The target is the thiosulfate sulfurtransferase GlpE from Usitatibacter.

Target sequence: MANAPVVREIPATELKAMFDRGETFELIDVRTRAERSIAEIHGSRLLDQGSYDALTQLDHDTPLVFTCHHGERSRQAAQHFAQLGFENVSNVSDGIDGWSLSVDPGVRRY

Starting nanobody, numbered sequentially along the chain: QVQLQESGGGLVQAGGSLRLSCAASGSTSSIIVMGWYRQAPGKEREFVAGIDSGGNIYYADSVKGRFTISRDNDTVYLQMNSLKPEDTAVYYCAAEASLGSGPVDNRFYWGQGTQVTVSS

A model of the two together, with the target as the first chain:
């Protein structure tokens, strides 16, 4: 049996720490365009057909971090990429809501 | 495929009101968000308001408290009160639809737009 796909669950505070350490990763927002129009995490990119195609072409050791509003939708997207063979996949377990509460209160909650 | 038809635009004096309507047709059961964007001359198209299939409502800060989005079946409405000259734009109905089971099977559809002009 090949290794099971593993998605690390990280809080928004760990995402902040990753930025502060200067780590290189792709931060992927899986919310709707309407939600993204309200607020976004700086440095994130929306998952759409174009960004999906680009992401799937990356080397599988590329670190990927997925986020949504509260962590549920992004967990599913993260699992999808882990099953495609990506080896370093994380989900922000408290989403942009957790980011607003614990990291950047300037990011509007909804 | 989803088709969107806007109506209700026009000319109104500052402080006035207009109500926009957008009827969706086609594969409407796949729609997860309906809403409105607007584009003023020489500016980028910007989000105005949206309502998702769960009933969650989103407003741009510039219209909050003045505009109200609502939905009845496959028709979405935008009640625009206390209109300002800065609200002058072409208003576009938009729909985001989920067409499959994957994380990327969403499609985004636009209506043809309806002009709203607010005179001072």

All structures and binding effects here come from computation, not from measurement.

## Mutant 1

How does E96->F + R107->E, both in the binder's CDR3, compare with the starting design, our first reference?

Predicted affinity is far lower, and the mutant finds no reliable binding position. E96 had rested against target T32 and R33 and hydrogen-bonded to the R33 backbone, which a phenylalanine side chain cannot do. Binder R107 had no lasting contact, but its charge reversal may also contribute.

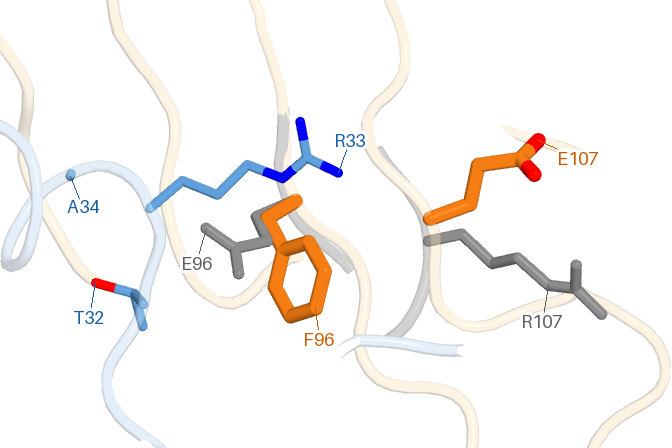
E96->F + R107->E is laid onto the reference pose near target T32, R33 and A34, with old side chains gray, new ones orange and target residues blue. Here and below, any dashes link polar atoms that lie close in one sampled model; some don't hold up in repeat predictions, and the text doesn't count them.

## Mutant 2

What does R107->K + F108->E do in CDR3?

It ranks far worse, with no trustworthy placement on the target. Binder F108 had packed against target R33. Glutamate might seem a natural partner for arginine, but it gives up a broad nonpolar surface. That loss plausibly matters more than the conservative swap at 107, although neither is tested alone.

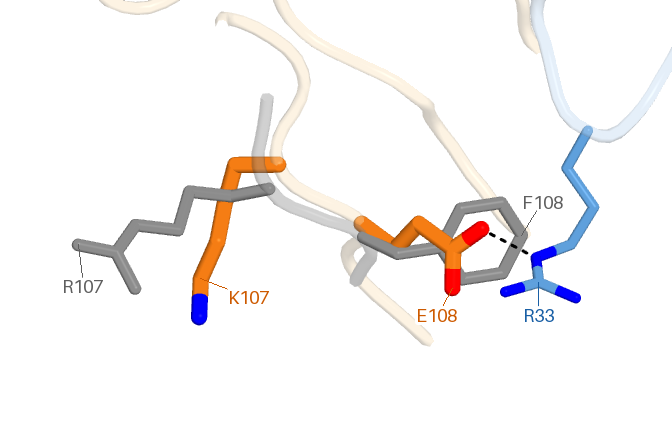
R107->K + F108->E is shown with target R33.

## Mutant 3

What happens with E96->F + F108->S?

Predicted affinity falls far below the reference, and the docking becomes uncertain. Both original side chains touched target R33. Phenylalanine cannot supply the hydrogen bond of E96, and serine is probably too small to replace the ring at 108.

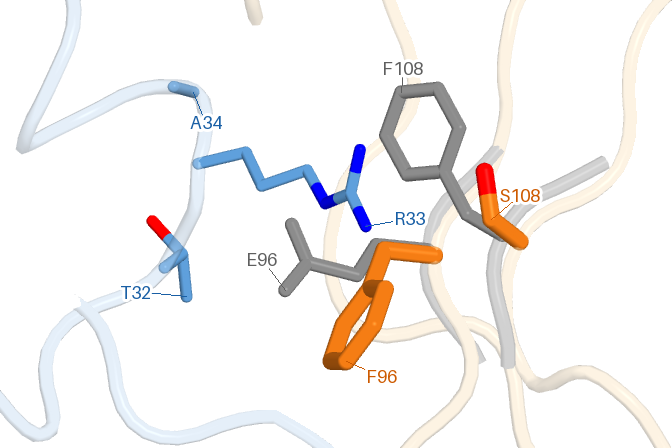
E96->F + F108->S is laid onto the reference pose beside target T32, R33 and A34.

## Mutant 4

How does Y59->W + F108->M, spanning CDR2 and CDR3, fare?

This mutant ranks better and becomes the reference. Binder W59 keeps the backbone hydrogen bond that Y59 made to target R108, while binder M108 takes over the packing on target R33. Flexible, nonpolar methionine may suit the hydrocarbon stem of arginine, but these unchanged contacts do not explain the gain or show which swap provides it.

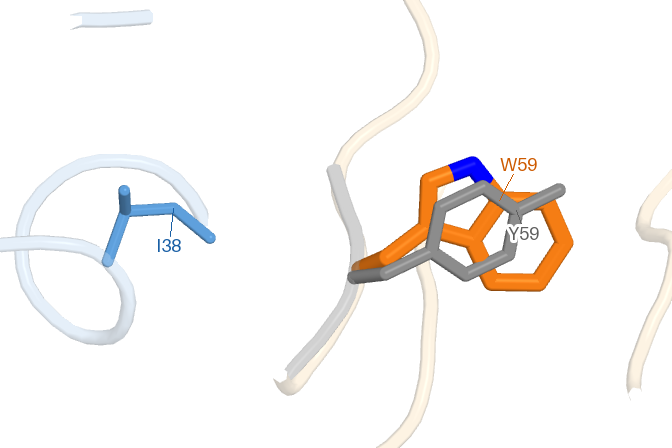
Y59->W is shown with target I38.

## Mutant 5

What follows from Y58->R in CDR2 together with R107->K?

Predicted affinity is far lower, and no dependable pose emerges. Binder Y58 had lain against target A34, E35, I38 and Y110, and in this reference binder R107 hydrogen-bonds to target Q49. Arginine could in principle pair with E35, but it is probably a poor substitute for a ring on this partly nonpolar patch. The swaps' separate effects are unknown.

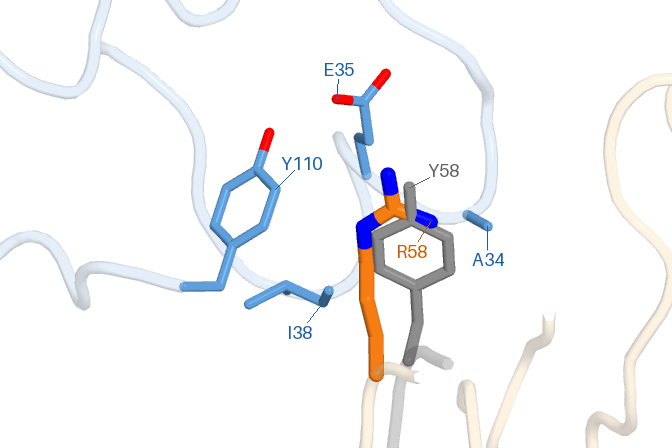
Y58->R is shown among target A34, E35, I38 and Y110.

## Mutant 6

Where does V33->Q in CDR1, combined with R107->N, rank?

It ranks far worse, and its position on the target is unresolved. Binder V33 had packed on target T32, where the longer, polar glutamine may fit badly. The shorter asparagine may also be unable to reach target Q49 as R107 did.

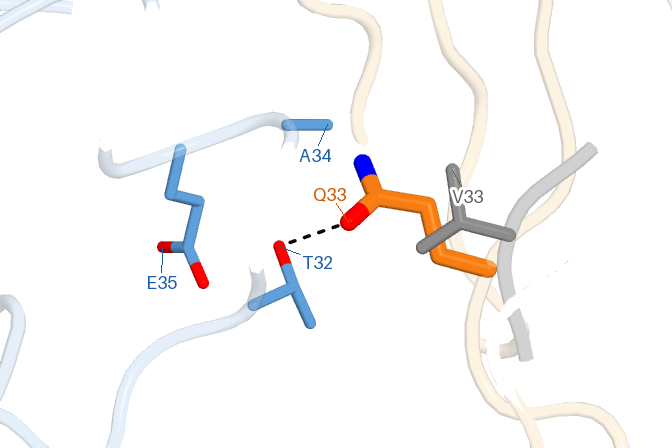
V33->Q is shown near target T32, A34 and E35.

## Mutant 7

What is the effect of R107->V alone?

Predicted affinity is about the same, and the reference is unchanged. Valine drops the hydrogen bond to target Q49 and makes no lasting contact of its own. That bond therefore seems dispensable, which points suspicion at the accompanying swaps in the earlier mutants that changed 107.

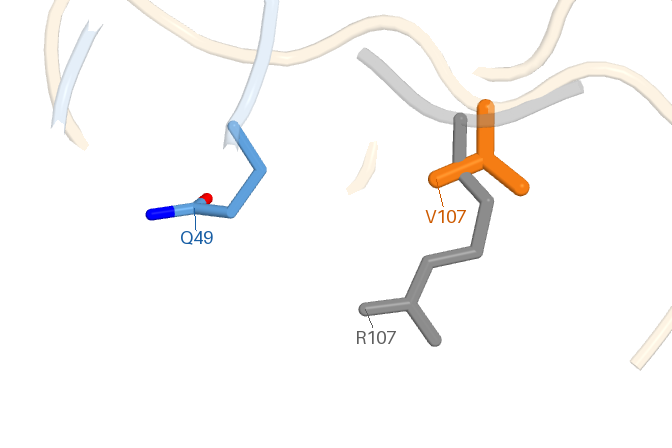
R107->V is shown with target Q49.

## Mutant 8

How does P103->T in CDR3 compare with the reference?

The mutant ranks worse. Proline had nestled against target A77 and H80, whereas threonine makes no consistent contact, and new packing between binder D105 and target D48 does not compensate. Proline restricts the backbone, so it may help shape the loop as well as supply a nonpolar surface.

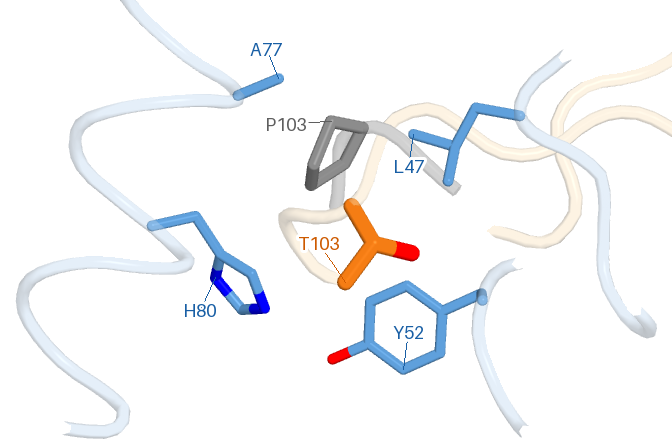
P103->T is shown near target L47, Y52, A77 and H80.

## Mutant 9

What does V33->T do on its own?

Predicted affinity is far lower. Binder V33 had packed against target T32, but threonine only grazes that residue and target A34. The two side chains have nearly the same shape, with a hydroxyl replacing a methyl, so this spot appears to need nonpolar character.

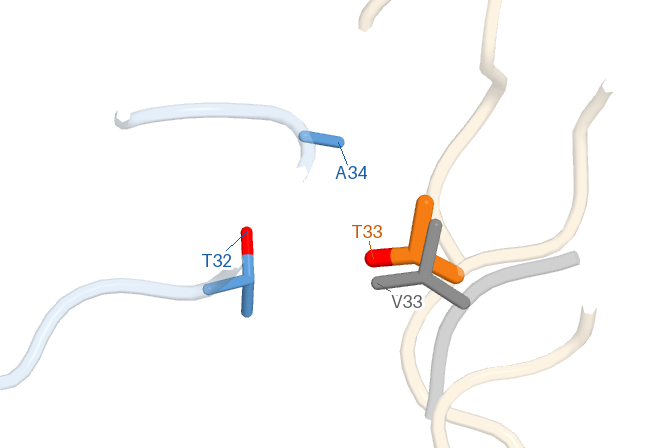
V33->T is shown beside target T32 and A34.

## Mutant 10

What comes of V104->F in CDR3?

Predicted affinity is higher, and F104 is carried into the new reference. Valine had packed only on target L47 in the previous one, while phenylalanine also reaches Y52, A77 and H80. A larger ring seems to suit these nonpolar and aromatic side chains. Nearby, binder D105 now rests on target Q49, and binder N106 gains a backbone hydrogen bond to target R33.

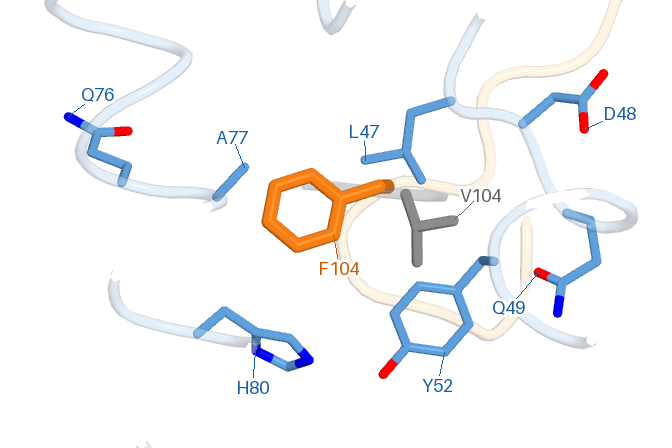
V104->F is shown with target residues including L47, Y52, A77 and H80.

## Mutant 11

How does V33->Y + E96->S turn out?

It ranks far worse and has no convincing bound arrangement. In the current reference, binder E96 adds a salt bridge with target R33 to its packing and hydrogen bond, and short, neutral serine cannot provide that charge pairing. Tyrosine may also crowd target T32, where binder V33 sat. Either swap could be responsible.

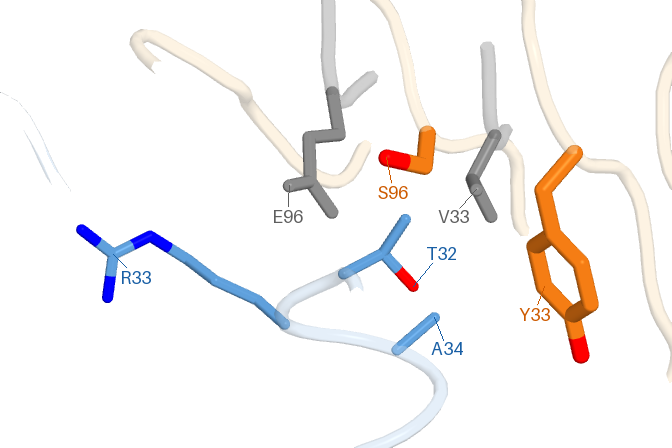
V33->Y + E96->S is shown near target T32, R33 and A34.

## Mutant 12

What happens when W59->Y + F104->V restores two starting residues?

Predicted affinity is lower. Binder Y59 retains the backbone hydrogen bond to target R108, but V104 touches only target L47 and Y52, giving up A77 and H80. Target R33 also loses its salt bridge with binder E96 and its hydrogen bond with binder N106. This agrees with the benefit of a ring at 104, leaving the share of position 59 unsettled.

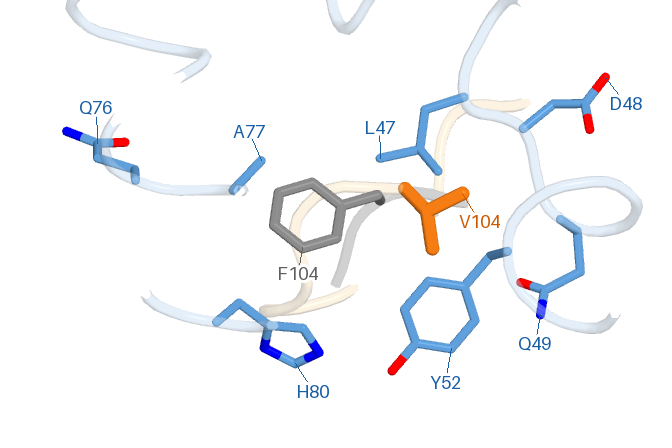
F104->V is shown with target residues including L47, Y52, A77 and H80.

## Mutant 13

What does E96->F do as a single swap?

The mutant ranks far worse, with no reliable pose. Binder E96 had packed on target T32 and R33, engaging both the backbone and the charge of R33. A bulky, uncharged ring can make neither polar interaction. This swap is damaging by itself, so it could account for the earlier results that included it.

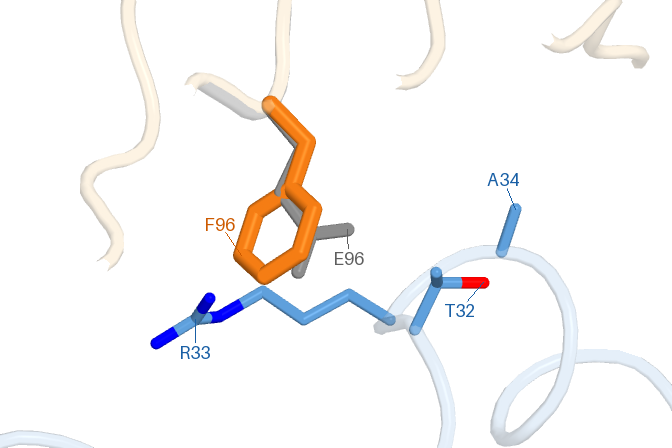
E96->F is laid onto the reference pose near target T32, R33 and A34.

## Mutant 14

Where does E96->M + F104->Y stand?

Predicted affinity is far lower, and the complex cannot be placed with confidence. Methionine is flexible but lacks the carboxylate that engaged target R33. Tyrosine adds a hydroxyl to the ring that lay against target L47, Y52, A77 and H80. Since losing E96 is a likely explanation, this says little about tyrosine at 104.

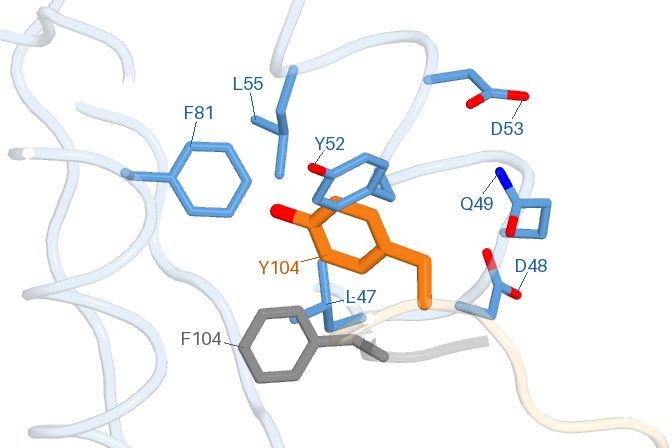
F104->Y is laid onto the reference pose near target residues including L47, Q49 and Y52.

## Mutant 15

How does I32->Q + Y58->N, spanning CDR1 and CDR2, compare?

It ranks far worse and settles into no clear binding mode. Binder I32 had only brushed target T32, while binder Y58 packed on target E35, I38 and Y110. Small, polar asparagine probably cannot cover that patch, though a role for I32 in supporting its own loop cannot be excluded.

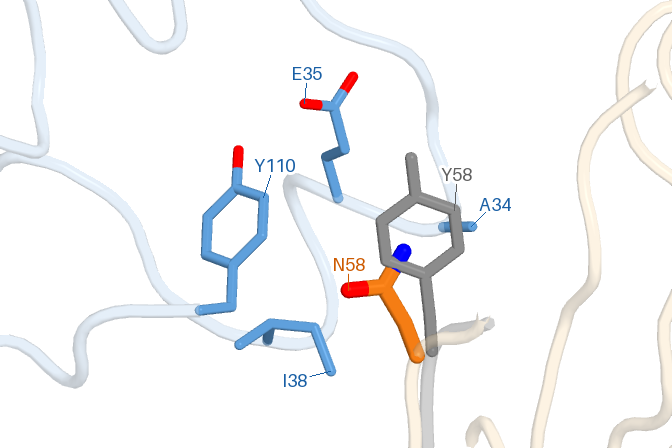
Y58->N is laid onto the reference pose among target A34, E35, I38 and Y110.

## Mutant 16

What is the result of P103->S + F104->M?

Predicted affinity is lower. Methionine reaches the same target residues as F104, namely L47, Y52, A77 and H80, but serine loses the proline's contact with H80. Binder D105 gains packing on target D48, and binder E96 loses its salt bridge to target R33. The resemblance to P103->T suggests that removing proline contributes, without clearing methionine.

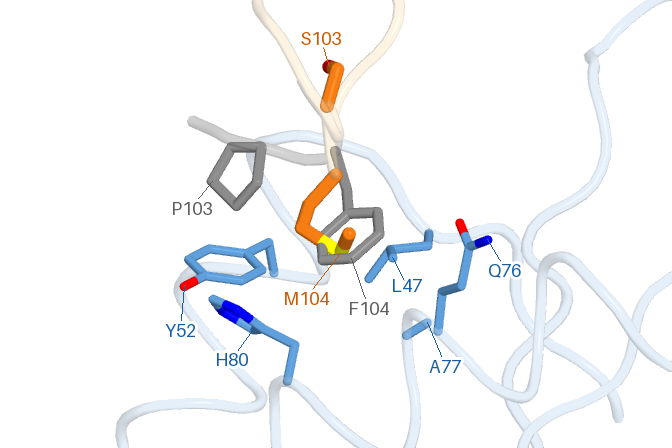
P103->S + F104->M is shown with target L47, Y52, Q76, A77 and H80.

## Mutant 17

What do the conservative swaps Y58->F + E96->D do together?

They leave the mutant ranking far worse. Binder F58 preserves the packing on target E35, I38 and Y110, but D96 hardly reaches target T32 and R33, losing the hydrogen bond and salt bridge. Binder F104, D105 and N106 also lose contacts with target A77, Q49 and R33, respectively. Aspartate keeps the charge but is one carbon shorter, so insufficient reach is the likelier cause.

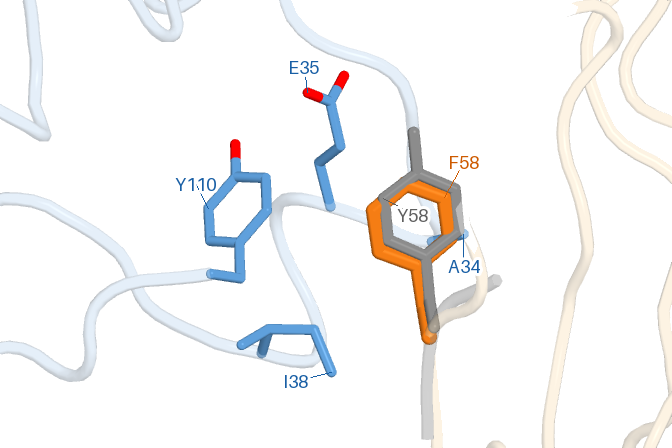
Y58->F is shown among target A34, E35, I38 and Y110.

## Mutant 18

How does S101->N + F104->W in CDR3 fare?

Predicted affinity is higher, and both swaps enter the reference. Binder W104 packs on target L47, Y52 and H80, trades A77 for D48, and forms a hydrogen bond between its backbone and that of target Q49. Binder S101 had merely skimmed Q49, and N101 has no persistent contact. The gain comes despite binder D105 leaving Q49 and binder N106 losing its bond to target R33. Tryptophan's broader ring is the plausible source, although the swaps are not separated.

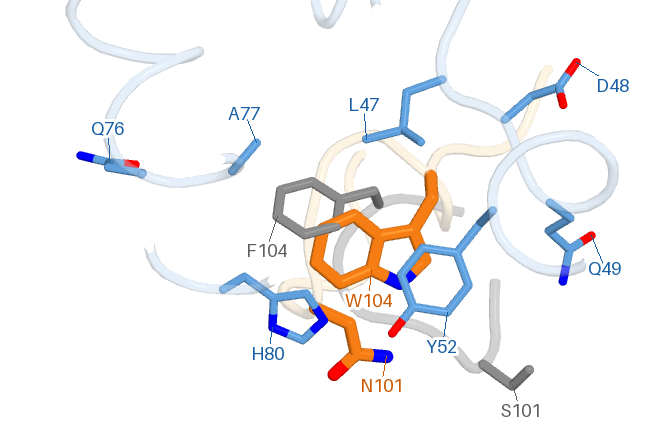
S101->N + F104->W is shown with target residues including L47, D48, Q49, Y52 and H80.

## What the target asks of a binder

The best design overall is mutant 18, which differs from the start by Y59->W + S101->N + F104->W + F108->M. Its predicted affinity is far higher than the starting design's, and its interface is modelled with confidence.

Final sequence: QVQLQESGGGLVQAGGSLRLSCAASGSTSSIIVMGWYRQAPGKEREFVAGIDSGGNIYWADSVKGRFTISRDNDTVYLQMNSLKPEDTAVYYCAAEASLGNGPWDNRMYWGQGTQVTVSS

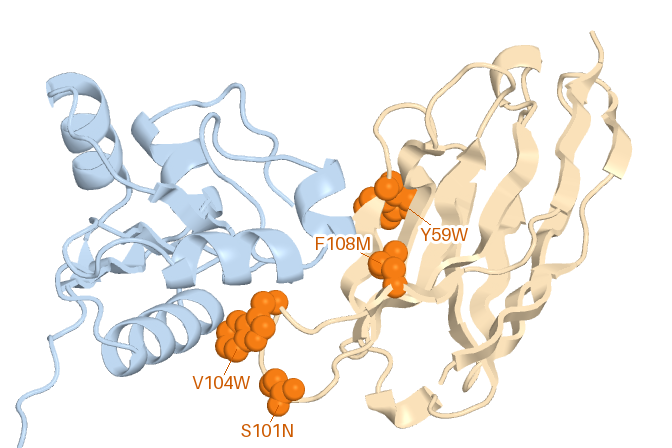
The final complex shows the target in pale blue, the binder in pale orange and the side chains that differ from the start as orange spheres.

Around target T32 and R33, the predictions favor glutamate at binder position 96, with both the charge and the length to engage R33. They favor a small nonpolar valine at binder 33 against T32, and nonpolar packing on R33 from binder 108, where methionine serves.

At target L47, Y52 and H80, they favor a large aromatic residue at binder 104, with proline retained at 103. An aromatic ring at binder 58 appears to suit target E35, I38 and Y110. Binder F47 on target A34, S37 and I38, and the salt bridge from binder D61 to target R108, complete the modelled interface but were never varied. Binder 59 bonds to R108 through the backbone with either tyrosine or tryptophan, and binder 107 tolerates valine.

The clearest swaps to avoid are E96->F, V33->T and P103->T, each unfavorable alone. With less certainty, because the evidence comes from paired swaps, the predictions also disfavor other replacements for E96, larger residues at binder 33, and polar or charged substitutes at binder 58 and 108.